The target is alpha-ketoglutarate-dependent dioxygenase alkB homolog 7, mitochondrial: MKGLLAALKRAHSLAVYICRSCHAQSIELSLKNHHELMVGSSRELLQKLGSQVEVRTGFITEEEEAALVQELEPGLKKKRYEFDHWDDAIHGYRETERLSWGPACEQILNRVRSVAFPEGSPLLGPVHILDLDKNGYIKPHVDSVKFCGSTIAGLSLLSDSIMRLVKEDHSQEWLDLLLSRRSLYIIRDQARYNYTHEILKDEDSFFNGRRVPRQRRISVICRNLPV

The starting binder is a nanobody, numbered sequentially along its chain: QVQLQESGGGLVQAGGSLRLSCAVSGSIDSILSMDWYRQAPGKQRELVASLKYNGRTKYADSVKGRFTITRDNAKNTVYLQMNSLKPEDTAVYYCHARLAPRTPDEPPEDYWGQGTQVTVSS

The two are predicted to dock like this:
């Protein structure tokens, strides 16, 4: 009779252990995907950041990429690439902003929003379109904390690229994200606030010692508002 | 669909400061940027400072480090803080808003204030 209470405690502990084991397995699968898409200064950093940095390969199809590019090209092609000092952080670029989209592109953006942002999170209305020339790049920076919230989510169109995050005042803490063509990246919380992010120029574009050629890259960037 | 009302211009001695204000009313959710332009007598209107919807700023080289553009979202007001003013800053200053087009095929819409005079005496 006295073993029944111990057996009940064991059954409860086993259920909690099974839940933690499923959680640990999910974390391990996430870290495995991070190894293929992320390289950090330490394994502890990758574990610490966890889901604060994500790269989802093949998030959009070739047809979806074509739809986005088709809608954006007329407006972008009218602009010249900026190579001078108009923006301190961005070189070899042209840009536009969109509030309204055709139905197909709106569905793609709604999928981005549903994955990246909590339900009910107030979103920054205009979507930022950044077209980098093949020789274009983005210097290390942190987005405005006054105007932009805790989450940045971007689609990578036309080219693979490397995003580098470096912890402010702790340059030994860094990670590289492999942003494959048609992938979605998401940067949240500490990774968004306490790390600079940059897009490497072609001559520096190496991931895990492997060359990642840079071509013209269009990013479609969604942000939420500060709380 | 927005209305812009500038204030804060005037006469100031070289080395002095002024803060220009631009009250914004109407459909602010579609604003892509708020900007300050200036036009000196006999010269073309030039961009002085730009504040994008996402907080990015741009400045003319002639004003970098001296001028600061900011926005108070609660008051729907955009400011230009002008420090270390020089006689060459003398101009009519215009508030400008660029709005997103309603459809992908339409151009952006531009709205202008009536301008406020800034005069910097030596």
């Amino acid at each position: 009779m006295k073993g029944l209470l111990a057996a009940l405690k064991r059954a409860h502990s086993l259920a909690v252990y099974i839940c933690r084991s499923c959680h640990a397995q999910s974390i391990e699968l996430s870290l495995k995907n991070h190894h293929e898409l992320m390289v950090g200064s330490s394994r502890e950093l990758l574990q610490k950041l966890g889901s604060q940095v994500e790269v989802r390969t093949g998030f959009i199809t070739e047809e979806e990429e074509a739809a986005l590019v088709q809608e954006l090209e007329p407006g972008l092609k009218k602009k010249r690439y900026e190579f001078d000092h108009w923006d301190d952080a961005i070189h070899g670029y042209r840009e536009t902003e969109r509030l309204s989209w055709g139905p197909a592109c709106e569905q793609i953006l709604n999928r981005v929003r549903s994955v990246a942002f909590p339900e009910g999170s107030p979103l920054l209305g205009p979507v930022h379109i950044l077209d980098l020339d093949k020789n274009g790049y983005i210097k290390p920076h942190v987005d405005s904390v006054k105007f932009c919230g805790s989450t940045i989510a971007g689609l990578s169109l036309l080219s693979d690229s490397i995003m580098r995050l470096v912890k402010e005042d702790h340059s030994q803490e860094w990670l590289d994200l492999l942003l494959s063509r048609r992938s979605l990246y998401i940067i949240r919380d500490q990774a968004r606030y306490n790390y600079t992010h940059e897009i490497l120029k072609d001559e520096d574009s190496f991931f895990n010692g492997r060359r990642v050629p840079r071509q013209r890259r269009i990013s479609v960037i969604c942000r939420n508002l500060p709380v | 669909q927005v209305q812009l009302q500038e204030s804060g211009g005037g006469l100031v001695q070289a080395g002095g400061s002024l803060r220009l204000s631009c009250a914004v009313s109407g459909s602010i959710d579609s604003i892509l940027s708020m900007d300050w332009y200036r036009q000196a007598p006999g010269k073309q209107r030039e961009l002085v400072a730009s504040l994008k919807y996402n907080g990015r700023t741009k400045y003319a080289d002639s004003v970098k480090g001296r001028f600061t553009i900011t926005r108070d979202n609660a008051k729907n007001t955009v400011y230009l803080q002008m420090n270390s003013l020089k006689p060459e800053d003398t101009a009519v200053y215009y508030c400008h808003a660029r709005l997103a087009p309603r459809t992908p095929d339409e151009p952006p819409e531009d709205y202008w204030g009536q301008g406020t005079q800034v005069t910097v005496s030596s």

All structures and binding outcomes here are computed predictions, not laboratory measurements.

The first trial, Y53F+E106S, is computed to be favorable. In the binder's CDR2, Tyr53 lies against target Glu97, Leu124 and Pro126 and hydrogen-bonds to the backbone of Pro126 and His128. Phenylalanine gives up those bonds but extends the packing to His128, which suggests that the ring matters more than the hydroxyl. Binder Lys52 loses its salt bridge to target Glu95. CDR3 position 106 makes no lasting contact before or after. Neither mutation can be credited alone, and both enter the running best.

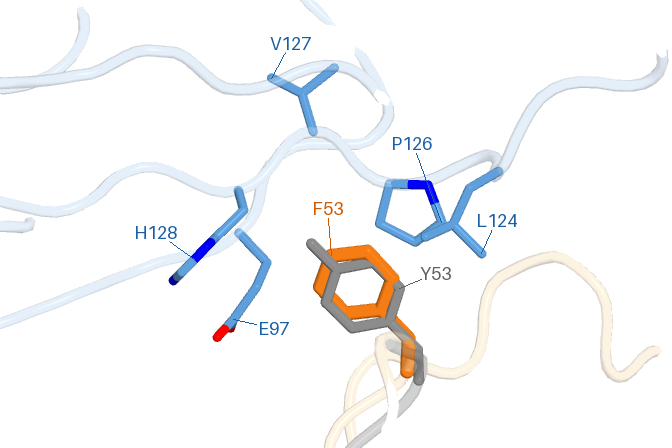
Y53F beside target Glu97, Leu124, Pro126 and His128, with the old side chain gray, the new one orange and target residues blue. Each close-up shows one of several predicted models, with close polar atoms joined by dashes; the text goes by what most predictions agree on, which may be fewer bonds.

P108E, in CDR3, is also computed to be favorable and is carried forward. The proline has no steady contact, while the glutamate sits near target Glu97, where like charges would ordinarily repel. However, binder Arg98 gains a salt bridge to Glu97, and binder Lys52 recovers its bridge to Glu95. The benefit may therefore be indirect, perhaps through a change in how the loop sits.

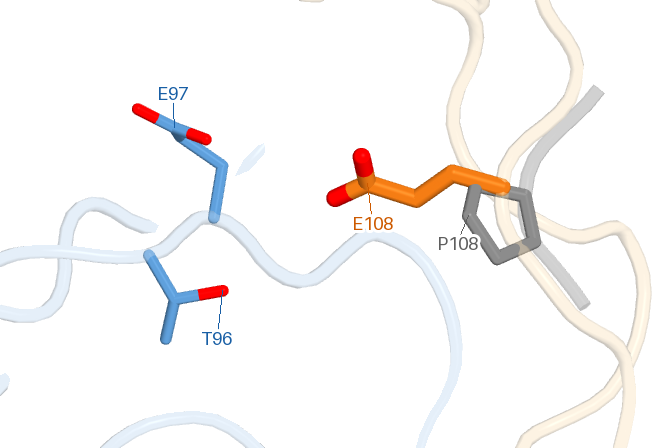
P108E with target Thr96 and Glu97.

I31T+R56K is computed to be unfavorable. CDR1 position 31 only grazes target Pro126 with either side chain. In CDR2, Arg56 forms a salt bridge with target Glu95, whereas the shorter lysine merely brushes Ile90, and binder Lys58 stops packing against target Trp86. Keeping the positive charge does not keep the bridge, a plausible cause of the decline, although I31T may contribute.

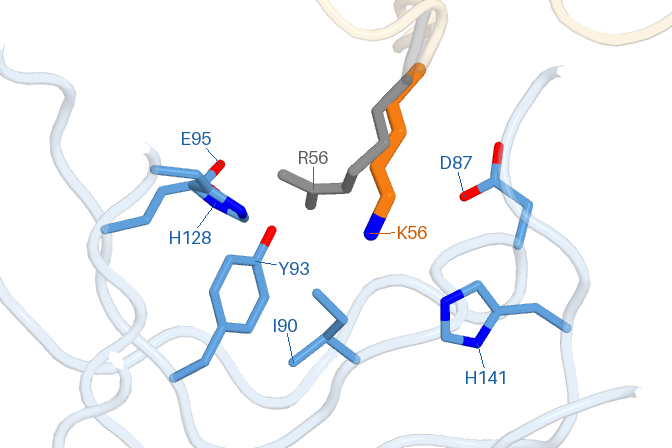
R56K among target Asp87, Ile90, Tyr93 and Glu95.

On its own, R56L has an unfavorable computed effect. Leucine cannot pair with target Glu95 and finds no stable contact in exchange. Together with the lysine variant, this suggests that the acidic patch suits the reach and broad charged tip of arginine.

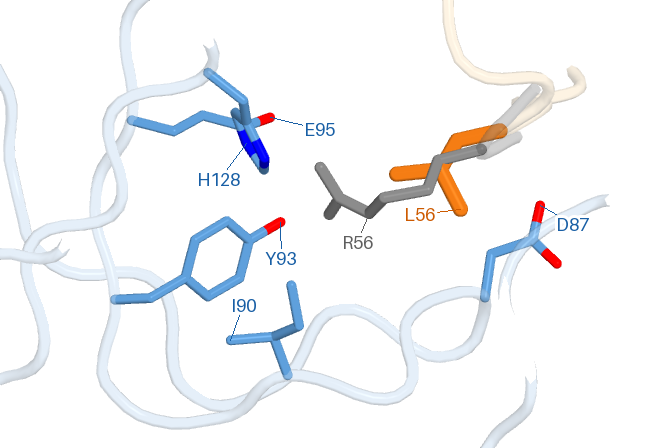
R56L with target Asp87, Ile90, Tyr93 and Glu95.

The CDR3 mutation R102L is computed to be neutral and is not kept. Arginine and leucine alike only skim target Ser100, so the charge here seems to add little.

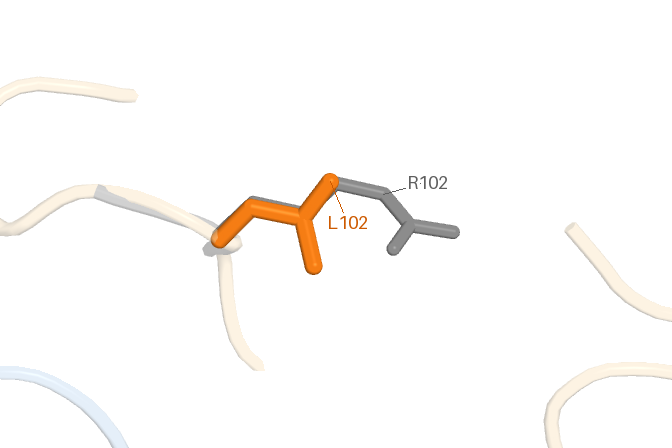
R102L, with no target residue near enough to be drawn.

For L51V+N54R, both in CDR2, the computed effect is strongly unfavorable. The smaller valine loses the packing of Leu51 against target Phe147. Asn54 lightly touches its target neighbors, while arginine bridges to Glu95 and Glu97, hydrogen-bonds to His128 and presses against Leu124, His128, Cys148 and the like-charged Arg223.

Meanwhile, binder Lys52 and Arg98 lose their bridges to target Glu97, and binder Phe53 comes off His128. Binder Glu108 picks up target Lys79 and Thr96, and binder Arg98 ends up near that same positive lysine. The new arginine may be displacing useful interactions, but its effect cannot be separated from that of L51V.

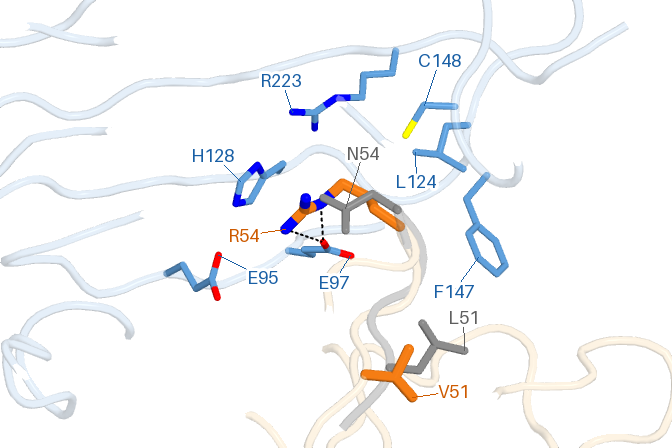
L51V+N54R with target Glu95, Glu97, His128, Phe147 and Arg223.

G55A+T103V is likewise computed to be strongly unfavorable. Gly55 in CDR2 just reaches target Ser144 and Phe147, and alanine packs against Phe147. CDR3 position 103 keeps its faint contact with target Ser100. These contacts do not explain so large a loss. Glycine may permit a backbone shape that alanine resists, though this trial does not isolate it.

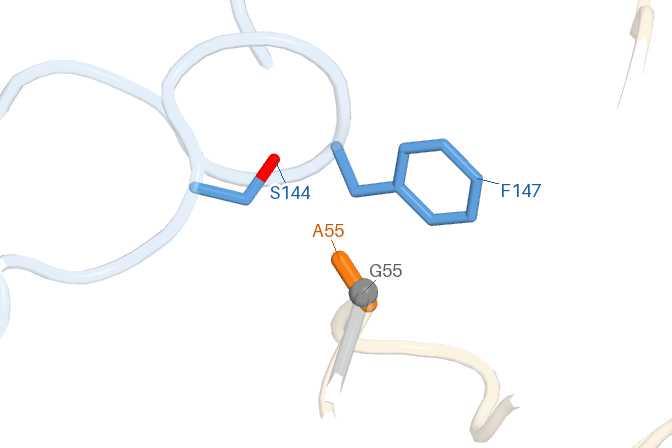
G55A next to target Ser144 and Phe147.

With D105G, the computed outcome is unfavorable. Neither residue at this CDR3 position holds a contact with the target, so the interface offers no explanation. One possibility is that glycine makes the loop too flexible.

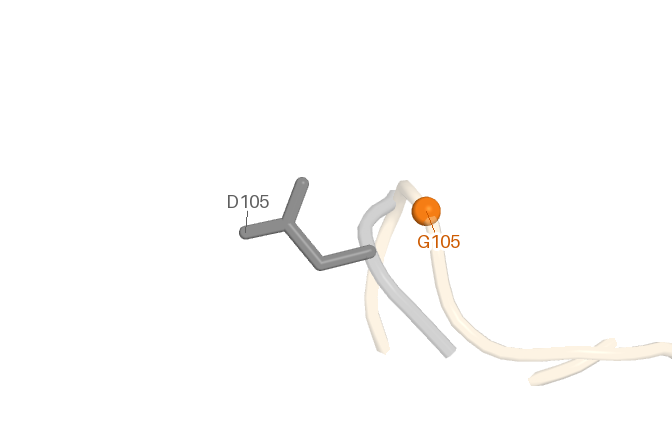
D105G, with no target residue within drawing distance.

The pair S30Y+P101N is computed to be unfavorable. In CDR1, Ser30 grazes target Leu99, while tyrosine rests on Pro126. In CDR3, asparagine turns the light touch of Pro101 on target Ser100 into a backbone hydrogen bond. Binder Lys52 gains packing against target Glu95, but binder Phe53 loses its packing against His128. Disturbing Phe53 may cost more than the new contacts return, and either mutation could be responsible.

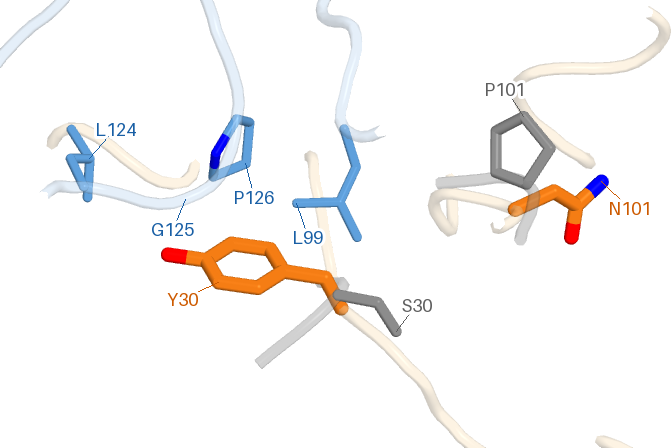
S30Y+P101N with target Leu99, Leu124 and Pro126.

R102L+E108P is computed to be highly unfavorable. Position 102 still only skims target Ser100. Restoring Pro108 removes the like-charge approach to target Glu97, but the salt bridges from binder Arg98 to Glu97 and from binder Lys52 to Glu95 go with it. Since R102L alone is neutral, the reversion is the likely cause, in agreement with the earlier gain from P108E.

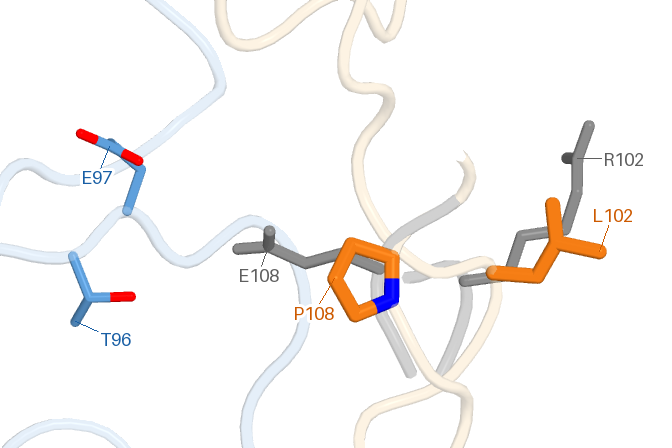
R102L+E108P with target Thr96 and Glu97.

S30R makes essentially no computed difference, and the running best stands. Arginine lies against target Leu99, which serine hardly reaches, but this extra CDR1 contact brings no evident benefit.

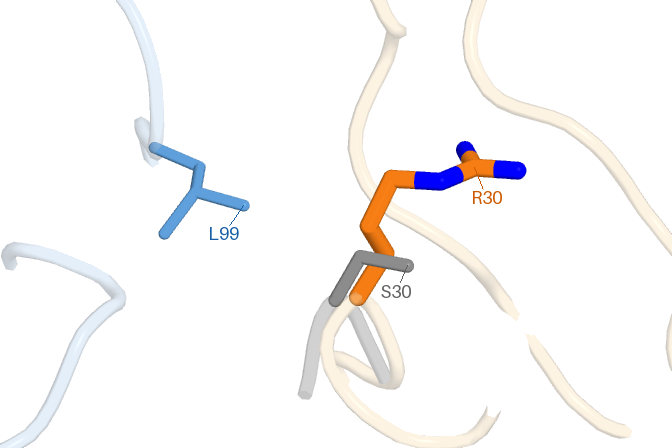
S30R beside target Leu99.

T103S, too, is computed to be neutral and is left behind. Serine keeps the hydroxyl of threonine and the same glancing contact with target Ser100, so the methyl group appears dispensable.

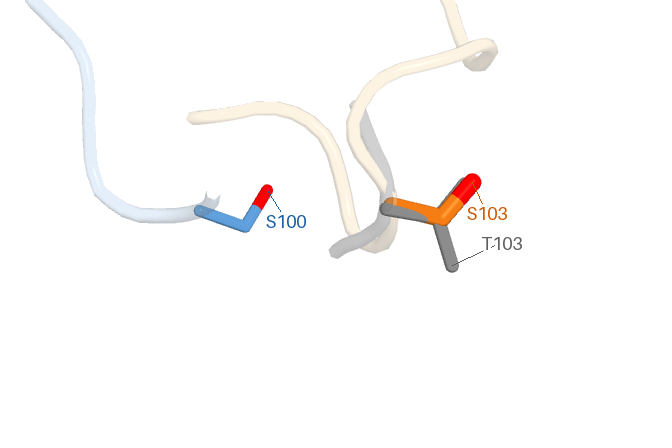
T103S beside target Ser100.

The computed effect of P101R is neutral, so proline stays. The new CDR3 residue makes a backbone hydrogen bond to target Ser100 but brings its positive charge close to the target's own Arg98. The gain and the repulsion may cancel.

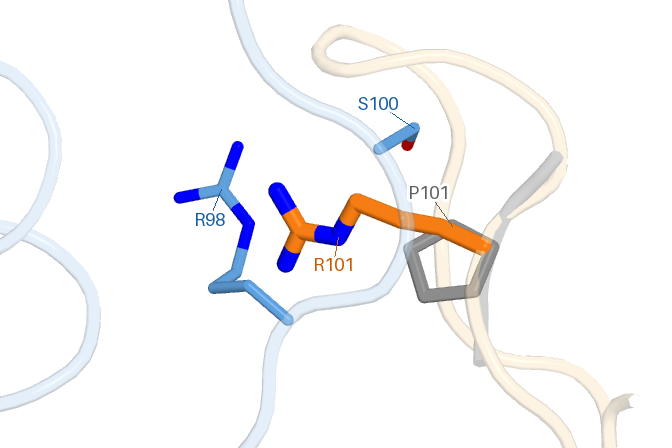
P101R with target Arg98 and Ser100.

G55P is computed to be strongly unfavorable. Glycine sits lightly against target Ser144 and Phe147, but with proline the binder cannot be placed reliably, so there are no new contacts to interpret. Proline sharply restricts the backbone, and this result, like the alanine variant, fits the idea that CDR2 needs the small size or conformational freedom of glycine here.

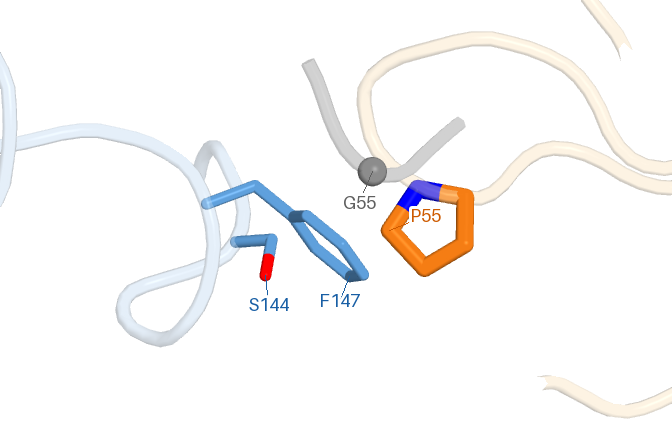
G55P with target Ser144 and Phe147.

K52G, in CDR2, is computed to be favorable and joins the running best. Lys52 forms salt bridges with target Glu95 and Glu97, whereas glycine has no lasting contact. Elsewhere, binder framework residue Asp61 gains packing against target His85. The local contacts do not explain the improvement. Other basic binder residues also pair with these glutamates, so the lysine may be redundant, and removing it may relieve crowding or let the framework settle closer.

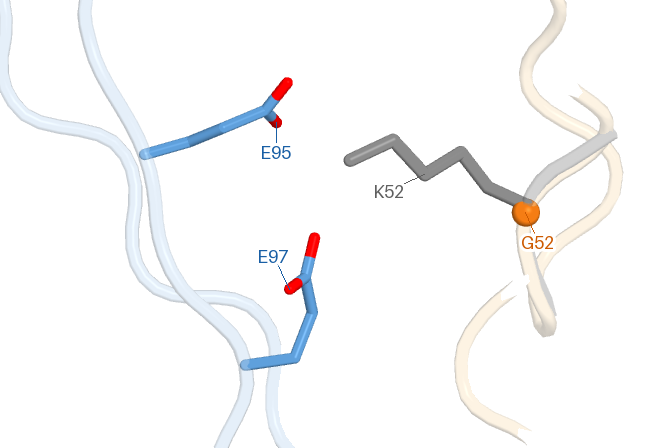
K52G with target Glu95 and Glu97.

The overall best design is K52G+Y53F+E106S+P108E. It is computed to be far more favorable than the start, and its interface is predicted with confidence.

Its sequence is: QVQLQESGGGLVQAGGSLRLSCAVSGSIDSILSMDWYRQAPGKQRELVASLGFNGRTKYADSVKGRFTITRDNAKNTVYLQMNSLKPEDTAVYYCHARLAPRTPDSPEEDYWGQGTQVTVSS

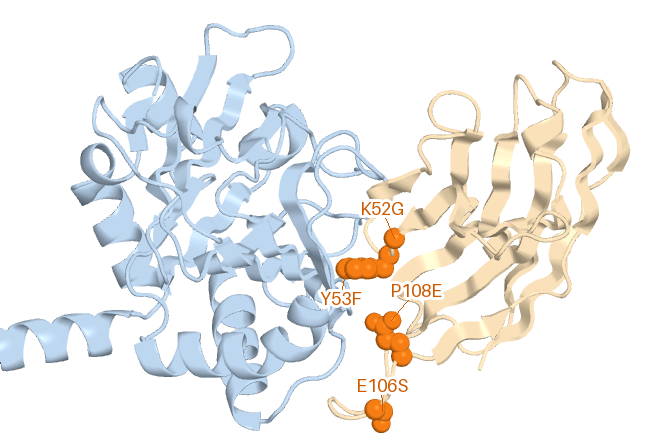
The whole final complex, with the target pale blue, the binder pale orange and the side chains that differ from the start as orange spheres.

The predictions favor a binder that meets the target's acidic residues with well-placed basic side chains. Binder Arg56 pairs with target Asp87 and Glu95, binder Lys58 with Glu95, binder Lys64 with Asp88, and binder Arg98 with Glu97. Arginine appears preferable to lysine or leucine at position 56. Placement seems to count for more than total charge, since glycine is favored over lysine at 52, and glutamate over proline at 108, where it accompanies the bridge from binder Arg98.

Around these charges, the models favor nonpolar packing. Binder Phe53 lays an aromatic ring across target Glu97, Leu124, Pro126 and His128, with binder Leu32 alongside. Target Trp86 is held by binder Leu47, Lys58, Ala60 and Lys64 and by a backbone hydrogen bond from Tyr59, while binder Asp61 engages neighboring His85. Binder Arg71 meets target Lys146 and Phe147, and the compact CDR3 residues Ala100 and Pro104 cover target Leu99 through Trp101.

The predictions argue against replacing binder Gly55, restoring proline at 108 or putting glycine at 105. They also suggest caution with bulky additions that come with a loss of contact between binder Phe53 and target His128, as in the variants carrying Arg54 or Tyr30. The single mutations tried at binder positions 30, 101, 102 and 103 change little, so an added contact there is not in itself a sign of better predicted binding.